User: How can a nanobody grip a mostly helical surface where greasy side chains lie among acidic ones, covering the former without depriving the latter of polar partners? The target is a CopG family ribbon-helix-helix protein from unclassified Euryarchaeota.

Target: MDTVKSLRLPDDLLKSVRYLAKRERLDESTAIRQLLALGTAEYAVRLYREGKITLNEAAELASVAPREMIDILLDHGVKGNITVSQARKALEYVLEAQASSHKTIHT

Starting nanobody: EVQLVESGGGVVQPGGSLRLSCAASGFLFLAFRMSWVRQAPGKGPEWVSAISGYGGITYYADSVKGRFTISRDNSKNTLYLQMNSLRPEDTALYYCAKDKSPFGGGGLVISSQGTLVTVSS

The predicted pose of the binder on its target:
């Protein structure tokens, strides 16, 4: 499932990653992955607000389904920037693709 | 190594209030939607409420709307549930839950035994 990628990181960035990993009790690899997930979502929101990409393109950039991207946009206060047409198309796609895909929690 | 530790449960009379807390560690708290789930004796799990990573959106099951308030303090990695106007049917073991992936999609993770809320006269 995962691909190994070797990267040279600036010392300041690596120091920040290590600080976060210690503070949150994560290993460094997990910290990097979660920071990337947050960063790509933030970048997708920015491009969407600027009108540079569609909802589907933003979802692809953030590596989420369109429904999750709608939630991300709303969490960032982007209610007035989502067109009715764009939101309607995204919702229709999610409903068709994810019908009956609920997860049950077990303890 | 995800850890979710609930507290604040107890025994209250109908109409009473309780505030549940959940201390979180082992993940970047801000990146994840958080939920409360409850399980009444002899029943399956029931989703209660959720809050987005930044706290901009909250969601509630119809059975608790207007009575329960979910909140989070990202500076303390803590999730809260304020429960008002409690009813006997709210009696359950309450769990703090984390979405499996950042931004949802993939189910919920529970890593604790919960906190018991009993509402009885």
């Amino acid at each position: 499932m995962d691909t190994v990628k070797s990267l040279r990181l600036p010392d300041d960035l690596l120091k920040s990653v290590r600080y976060l990993a210690k503070r949150e009790r994560l290993d460094e690899s997990t910290a990097i992955r979660q920071l990337l997930a947050l960063g790509t979502a933030e970048y997708a929101v920015r491009l969407y607000r600027e009108g540079k990409i569609t909802l589907n393109e933003a979802a692809e950039l953030a590596s989420v389904a369109p429904r999750e991207m709608i939630d991300i946009l709303l969490d960032h206060g982007v209610k007035g920037n989502i067109t009715v047409s764009q939101a309607r198309k995204a919702l229709e796609y999610v409903l068709e693709a994810q019908a009956s895909s609920h997860k049950t929690i077990h303890t | 190594e995800v850890q979710l530790v609930e507290s604040g449960g107890g025994v209250v009379q109908p109409g009473g209030s309780l505030r549940l807390s959940c201390a979180a560690s082992g993940f970047l708290f801000l990146a994840f939607r958080m939920s409360w789930v409850r399980q009444a004796p002899g029943k399956g799990p029931e989703w209660v409420s959720a809050i987005s990573g930044y706290g901009g959106i909250t969601y509630y099951a119809d059975s608790v709307k207007g009575r329960f308030t979910i909140s989070r303090d990202n500076s303390k990695n803590t999730l809260y549930l304020q429960m008002n106007s409690l009813r006997p049917e709210d009696t359950a073991l309450y769990y703090c839950a984390k979405d499996k992936s950042p931004f949802g999609g993939g189910g919920l993770v529970i890593s604790s035994q919960g906190t018991l809320v009993t509402v009885s006269s």

Expert: The structures and binding outcomes here all come from computation, and none is measured. Numbering is sequential along each chain, with no antibody scheme.

At the start, binder Phe103 lies against target Ala37, Leu38, Ala41 and Ile72. The binder loop from Ser52 to Tyr59 hydrogen bonds to target Glu42, Asp71 and Asp75, while binder Gly26 and Asn77 bond to target Glu24.

User: What does F103L+G106S do?

Expert: It ranks worse than the start, which remains the running best. The variant has no reliable pose, so its contacts are unknown. Binder Gly106 has no lasting partner to lose, which suggests that leucine replaces the Phe103 ring poorly, though neither swap is tested alone.

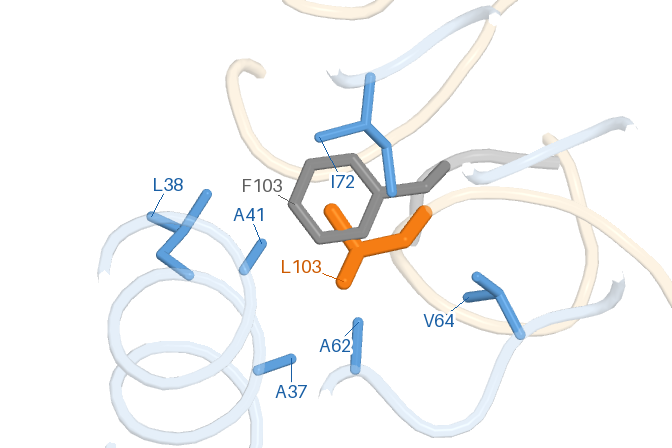
F103L is shown with the old side chain in gray, the new one in orange and target residues, including Ala37, Leu38, Ala41 and Ile72, in blue. These views use one predicted model apiece and draw its polar contacts as dashes; the text goes by what most predictions agree on, which may be fewer bonds.

User: And G53P+G56A?

Expert: This pair scores above the start and becomes the running best. Binder Ala56 keeps the backbone hydrogen bond to target Asp75 and adds packing there, while Pro53 gives up its position's bond. As the pose shifts, binder Ile57 reaches target Asp71 and binder Leu28 leaves target Leu20. Replacing two glycines may stiffen the loop usefully.

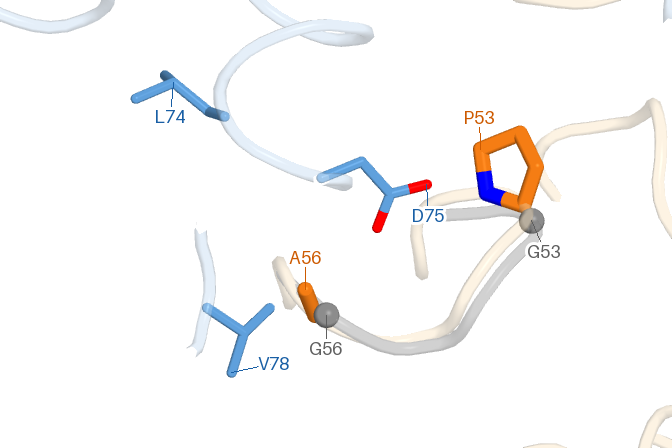
G53P+G56A is shown with target Leu74, Asp75 and Val78.

User: How does G26Y+G105R fare?

Expert: It underperforms in silico. Binder Tyr26 leans on target Arg25 but loses glycine's backbone bond to target Glu24. Binder Arg105 bonds to the backbone of target Ser63 and presses on Val64 and Glu68, where glycine only grazes Glu68. These gains may not repay the lost bond and altered pose.

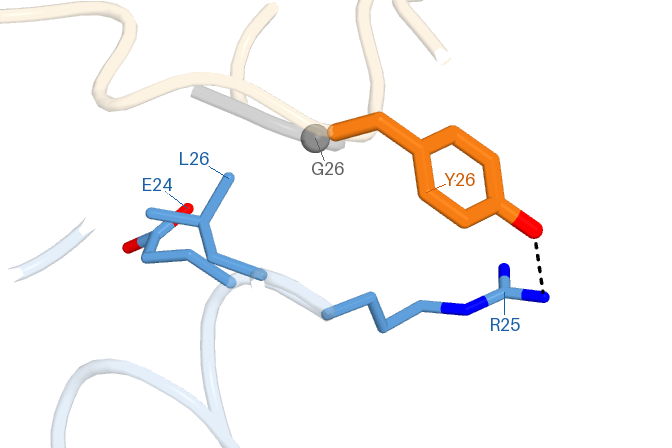
G26Y is shown with target Glu24, Arg25 and Leu26.

User: What about P102M+G105S?

Expert: It ranks about level with the running best and is not kept. Proline at binder position 102 meets target Ala37, and methionine extends that to Gln34 and Leu38. Binder Ser105 adds a backbone bond to target Glu68, but binder Ile57 slips off target Asp71, so gains and losses may cancel.

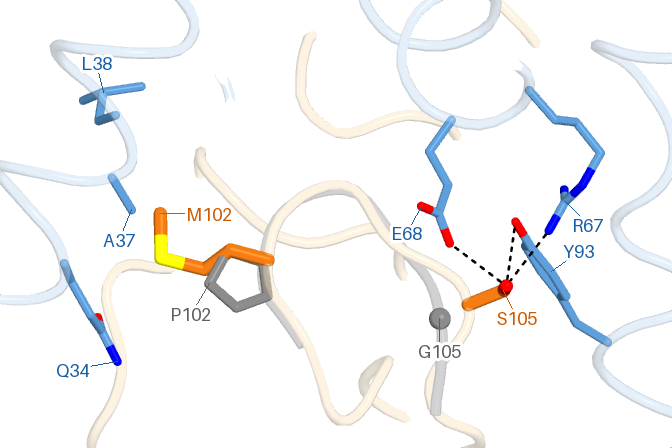
P102M+G105S is shown near target Gln34, Ala37, Leu38 and Glu68, with the old binder laid onto the new pose.

User: What comes of S52T+I57V?

Expert: It is computed to be favorable and is carried forward. Binder Thr52 retains serine's hydrogen bond to target Asp75 and, with an extra methyl group, also rests against Asp71. The shorter binder Val57 withdraws from both aspartates but stays on target Leu74. Threonine plausibly suits these acids because it supplies a hydroxyl along with its bulk.

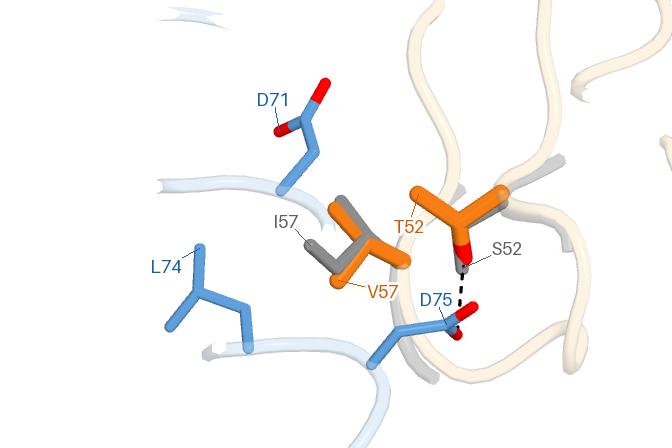
S52T+I57V is shown with target Asp71, Leu74 and Asp75.

User: And G26E+L28S?

Expert: This variant scores far below the running best. Binder Glu26 keeps the backbone bond to target Glu24 and adds a salt bridge to Arg25. However, binder Leu28, back against target Leu20 in the running best, loses that contact as serine and holds only target Gln34. An exposed salt bridge may be poor compensation for hydrophobic packing.

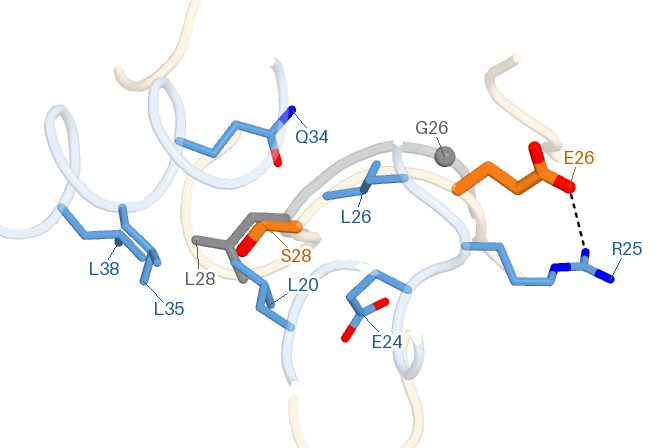
G26E+L28S is shown with target Leu20, Glu24, Arg25 and Gln34.

User: What does T52S+V57I+P102G give?

Expert: It ranks far worse. The first two swaps undo the latest gain, restoring the earlier contacts with target Asp71 and Asp75. Binder Gly102 also loses proline's hold on target Ala37 and may loosen the loop carrying binder Phe103, though its share of the loss is unclear.

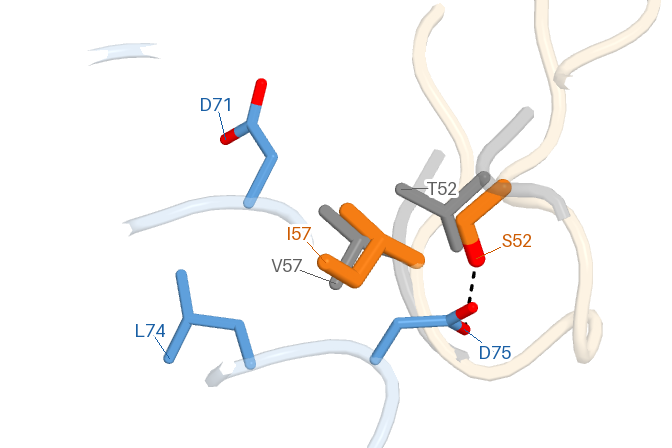
T52S+V57I is shown with target Asp71, Leu74 and Asp75.

User: How about A56G+F103G?

Expert: It is expected to hurt greatly, and no dependable pose emerges. The binder loses both the methyl group beside target Asp75 and the ring covering target Ala37, Leu38, Ala41 and Ile72. Taken with the Leu103 variant, this suggests that the patch wants a large aromatic group.

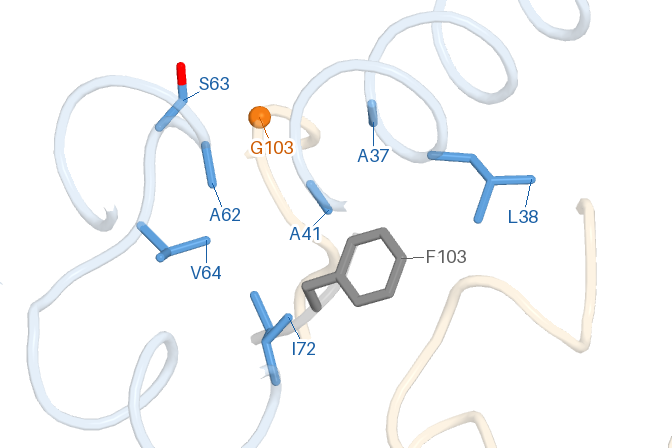
F103G is shown near target Ala37, Leu38, Ala41 and Ile72, with the variant laid onto the earlier pose.

User: And L30I+A31V+R33I?

Expert: It outperforms the running best in silico and takes its place. Binder Val31 settles on target Leu38, which alanine does not steadily reach, while binder position 30 mostly lets go of it. Binder Arg33, salt-bridged to target Asp71 at the start, by now sits near target Arg67. Isoleucine only brushes Asp71 but removes that like-charge pairing. Charge relief, new packing or both could explain the gain.

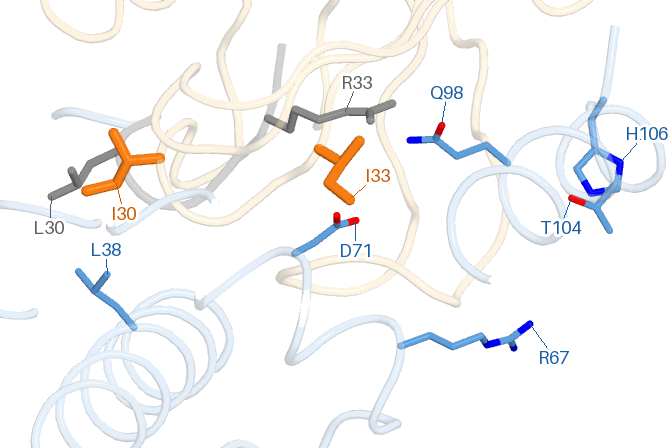
L30I+R33I is shown with target Leu38, Arg67 and Asp71.

User: What happens with F32R+Y54P+K100I?

Expert: It is computed to be strongly unfavorable and cannot be placed with confidence. In the running best, binder Phe32 meets target Gln34, and binder Tyr54 bonds to target Glu42 and Asp75 while lying against His76. Binder Lys100 has no stable contact. Proline lacks both tyrosine's hydroxyl and a backbone NH, a plausible cost, but the other swaps may contribute.

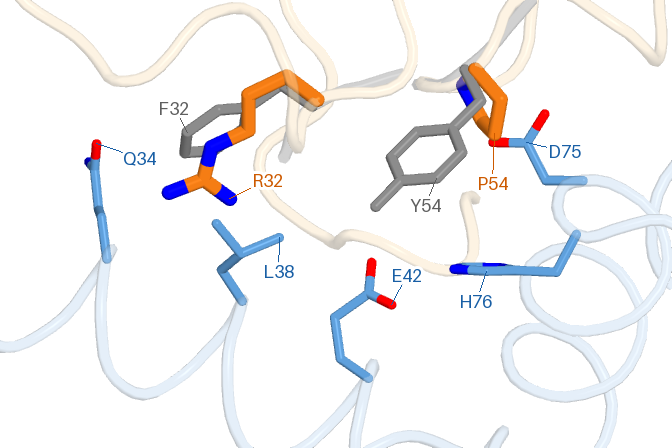
F32R+Y54P is shown near target Gln34, Glu42, Asp75 and His76, with the variant laid onto the earlier pose.

User: What about G104S+G105D?

Expert: It scores far below the running best. Both binder glycines skim target Glu68, and neither replacement finds a steady partner. The pose moves, separating binder Thr52, Pro102 and Phe103 from target Asp71, Ala37 and Leu38, respectively. A changed loop shape may be unseating the neighbors.

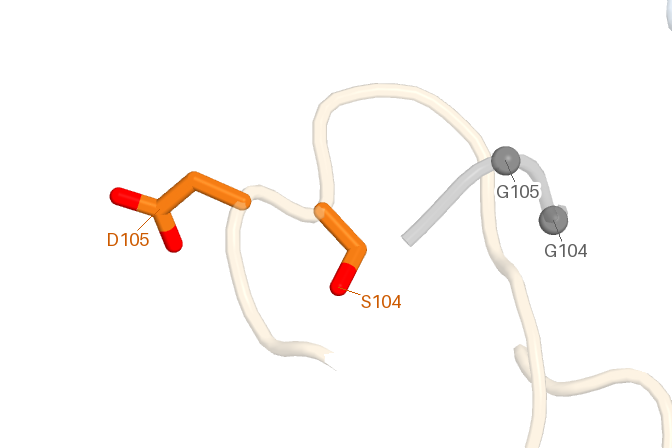
G104S+G105D is shown with the old binder laid onto the new pose and no target residue close enough to draw.

User: And G104S+V109I?

Expert: It ranks far worse, with no trustworthy pose. Binder Val109 has no regular target contact, so suspicion falls on the recurring G104S. That position may need a backbone shape that glycine adopts most easily.

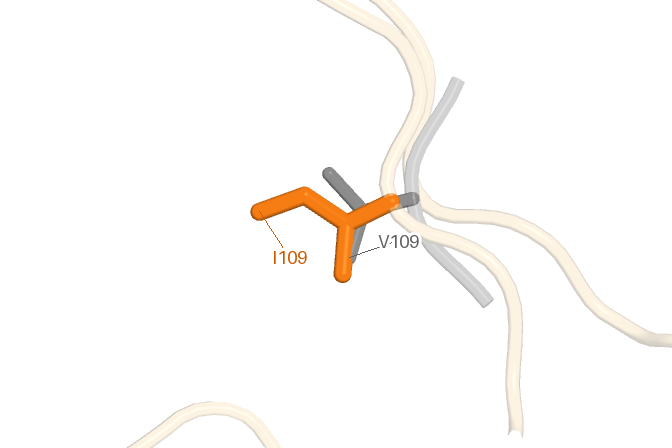
V109I is shown with no target residue close enough to draw.

User: How does A50Y+Y54R+I110V compare?

Expert: It scores about the same, so the running best stands. Binder Arg54 trades tyrosine's hydrogen bond to target Glu42 for a salt bridge and still engages Asp75 and His76. Binder Tyr50 gains a bond to target Asp71, while binder position 110 loses a faint touch on target Ile105. Arginine seems able to fill tyrosine's role, but the added bonds bring no net predicted benefit.

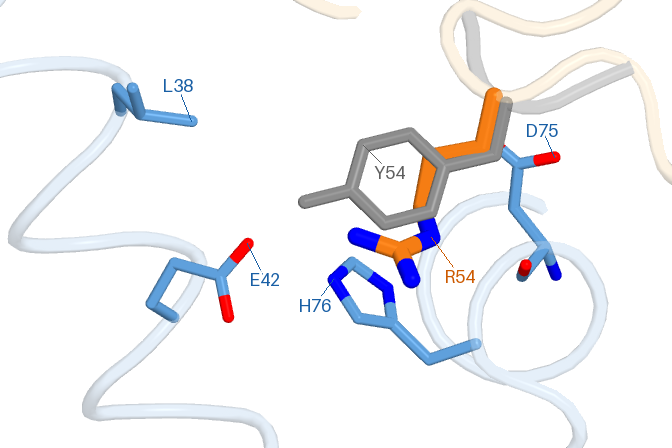
Y54R is shown with target Leu38, Glu42, Asp75 and His76.

User: What does I33R+G105D do?

Expert: It is expected to hurt. Binder Asp105 gains a backbone bond to target Glu68 but puts two negative charges together. Like isoleucine, binder Arg33 makes only glancing contacts, and binder Thr52 loses its packing against target Asp75. Repulsion may be part of the cost.

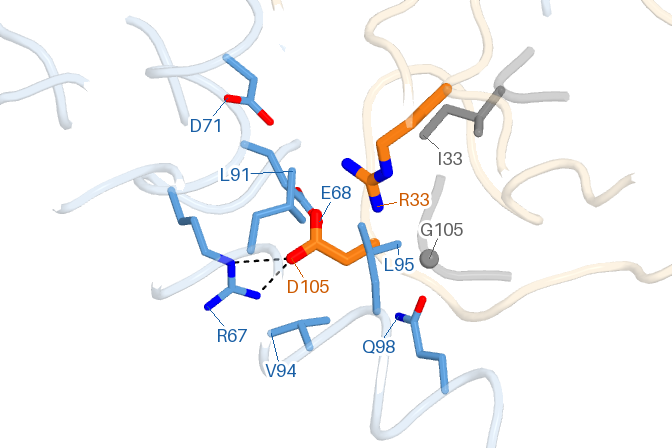
I33R+G105D is shown with target Arg67, Glu68, Asp71, Leu91 and Leu95.

User: And V31I+G55N+Y59F?

Expert: This variant underperforms badly in silico. Binder Phe59 lacks the hydroxyl that bonds to target Asp71, and binder Asn55 loses glycine's backbone bond to target Asp75. Binder Ile31 adds contact with target Gln34, but binder Thr52 and Phe103 come off target Asp71 and Ala37. The lost bonds to the aspartates are a likely cause.

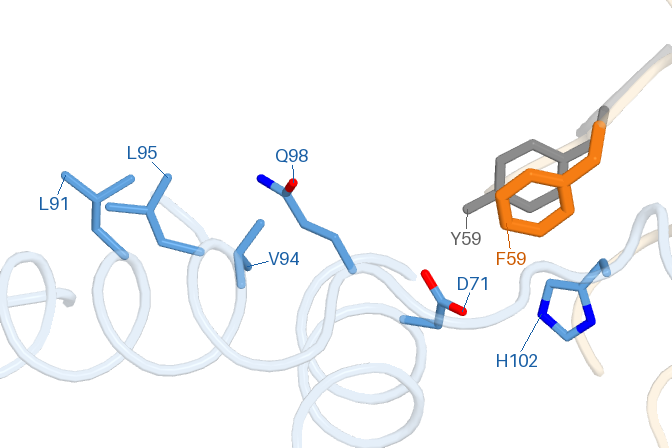
Y59F is shown with target Asp71, Leu91, Val94 and Leu95.

User: What about I30M+G105D?

Expert: It ranks worse. Binder Met30 lies more fully on target Leu38 than isoleucine does. Binder Asp105 again bonds through its backbone to target Glu68, and their like charges may outweigh both gains.

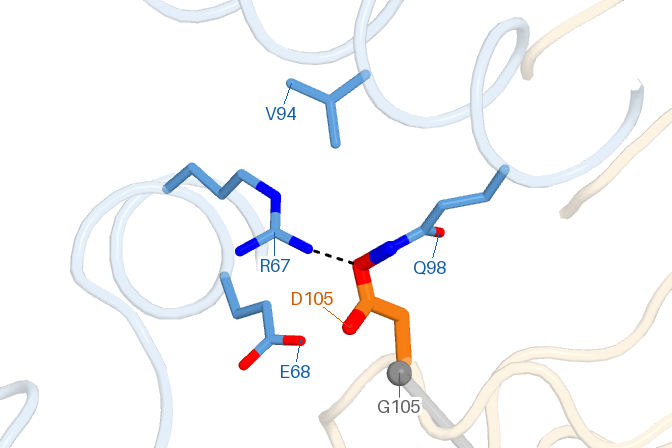
G105D is shown with target Arg67, Glu68, Val94 and Gln98.

User: How does G105D+V109I fare?

Expert: It is computed to be unfavorable. Binder position 109 has no steady partner before or after. Binder Asp105 now forms a salt bridge with target Arg67 yet remains beside Glu68, so even a positive partner does not appear to make an acid useful here.

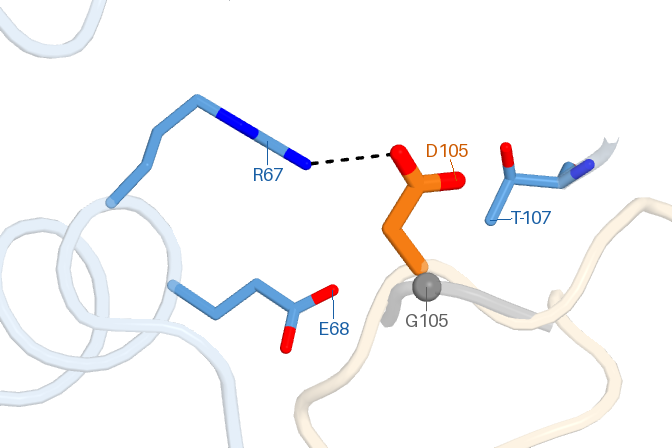
G105D is shown with target Arg67, Glu68 and Thr107.

User: And I30M+G104S?

Expert: It scores far below the running best. No credible pose shows what becomes of the light contacts with target Leu38 and Glu68. Every variant containing G104S falls steeply whatever accompanies it, which implicates that swap without isolating it.

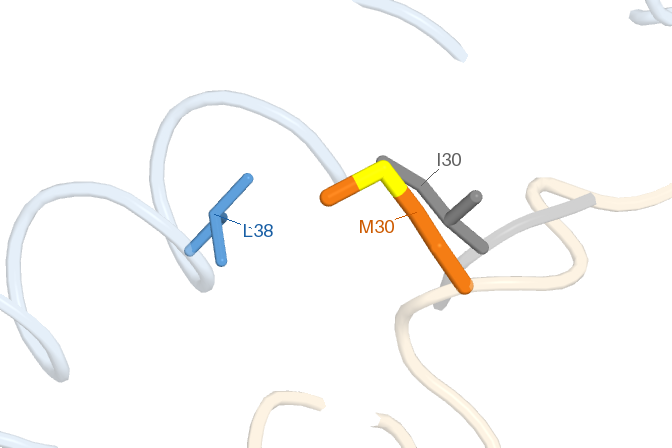
I30M is shown with target Leu38.

User: What comes of V31L+G105A?

Expert: It underperforms in silico. Binder Leu31 spreads beyond target Leu38 to Gln34 and Ala37, and binder Ala105 gains backbone bonds to target Glu68 and Gln98. Meanwhile binder Phe103 loses target Ala37, as it does in the Ile31 variant. A side chain larger than valine may crowd the ring.

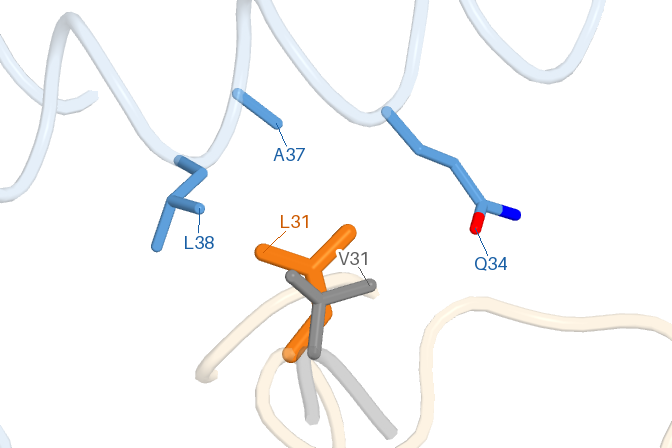
V31L is shown with target Gln34, Ala37 and Leu38.

User: Which design is best overall?

Expert: The one carrying L30I+A31V+R33I+S52T+G53P+G56A+I57V, which ranks far better than the start. Its predicted interface is moderately confident.

Final nanobody: EVQLVESGGGVVQPGGSLRLSCAASGFLFIVFIMSWVRQAPGKGPEWVSAITPYGAVTYYADSVKGRFTISRDNSKNTLYLQMNSLRPEDTALYYCAKDKSPFGGGGLVISSQGTLVTVSS

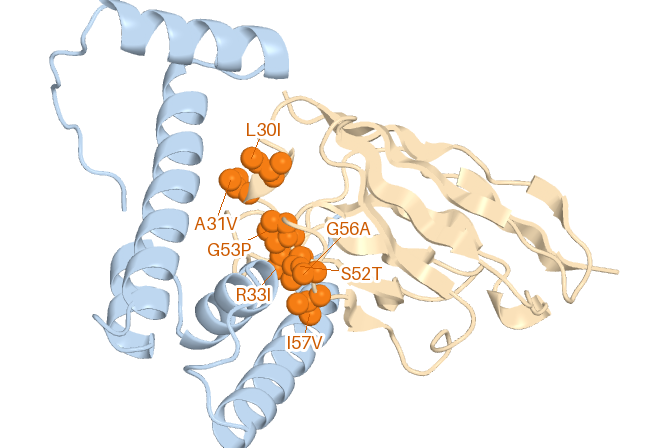
The whole final complex is shown with the target in pale blue, the binder in pale orange and the side chains that differ from the start as orange spheres.

User: What does this target want from a binder?

Expert: The predictions favor fitted hydrophobic packing beside hydrogen bonds to the acids, although the swaps come in groups and individual roles are inferred. On the binder, that means aromatic Phe103 over target Ala37, Leu38, Ala41 and Ile72, supported by a compact Val31 and a nonpolar side chain at 102. Binder Leu28 covers target Leu20 and joins binder Phe32 on target Gln34.

Target Asp71 and Asp75 are best served by the hydroxyls of binder Thr52 and Tyr59 and the backbone of binder positions 54 to 56. Binder position 54 suits a long donor, tyrosine or arginine, that reaches target Glu42. Binder Val57 covers target Leu74, and binder Gly26 and Asn77 hold target Glu24.

The predictions disfavor shrinking binder Phe103 or Leu28, replacing Gly104, enlarging Val31, placing a charge at 105 or restoring Arg33. Extra contacts tend not to pay when they displace established ones.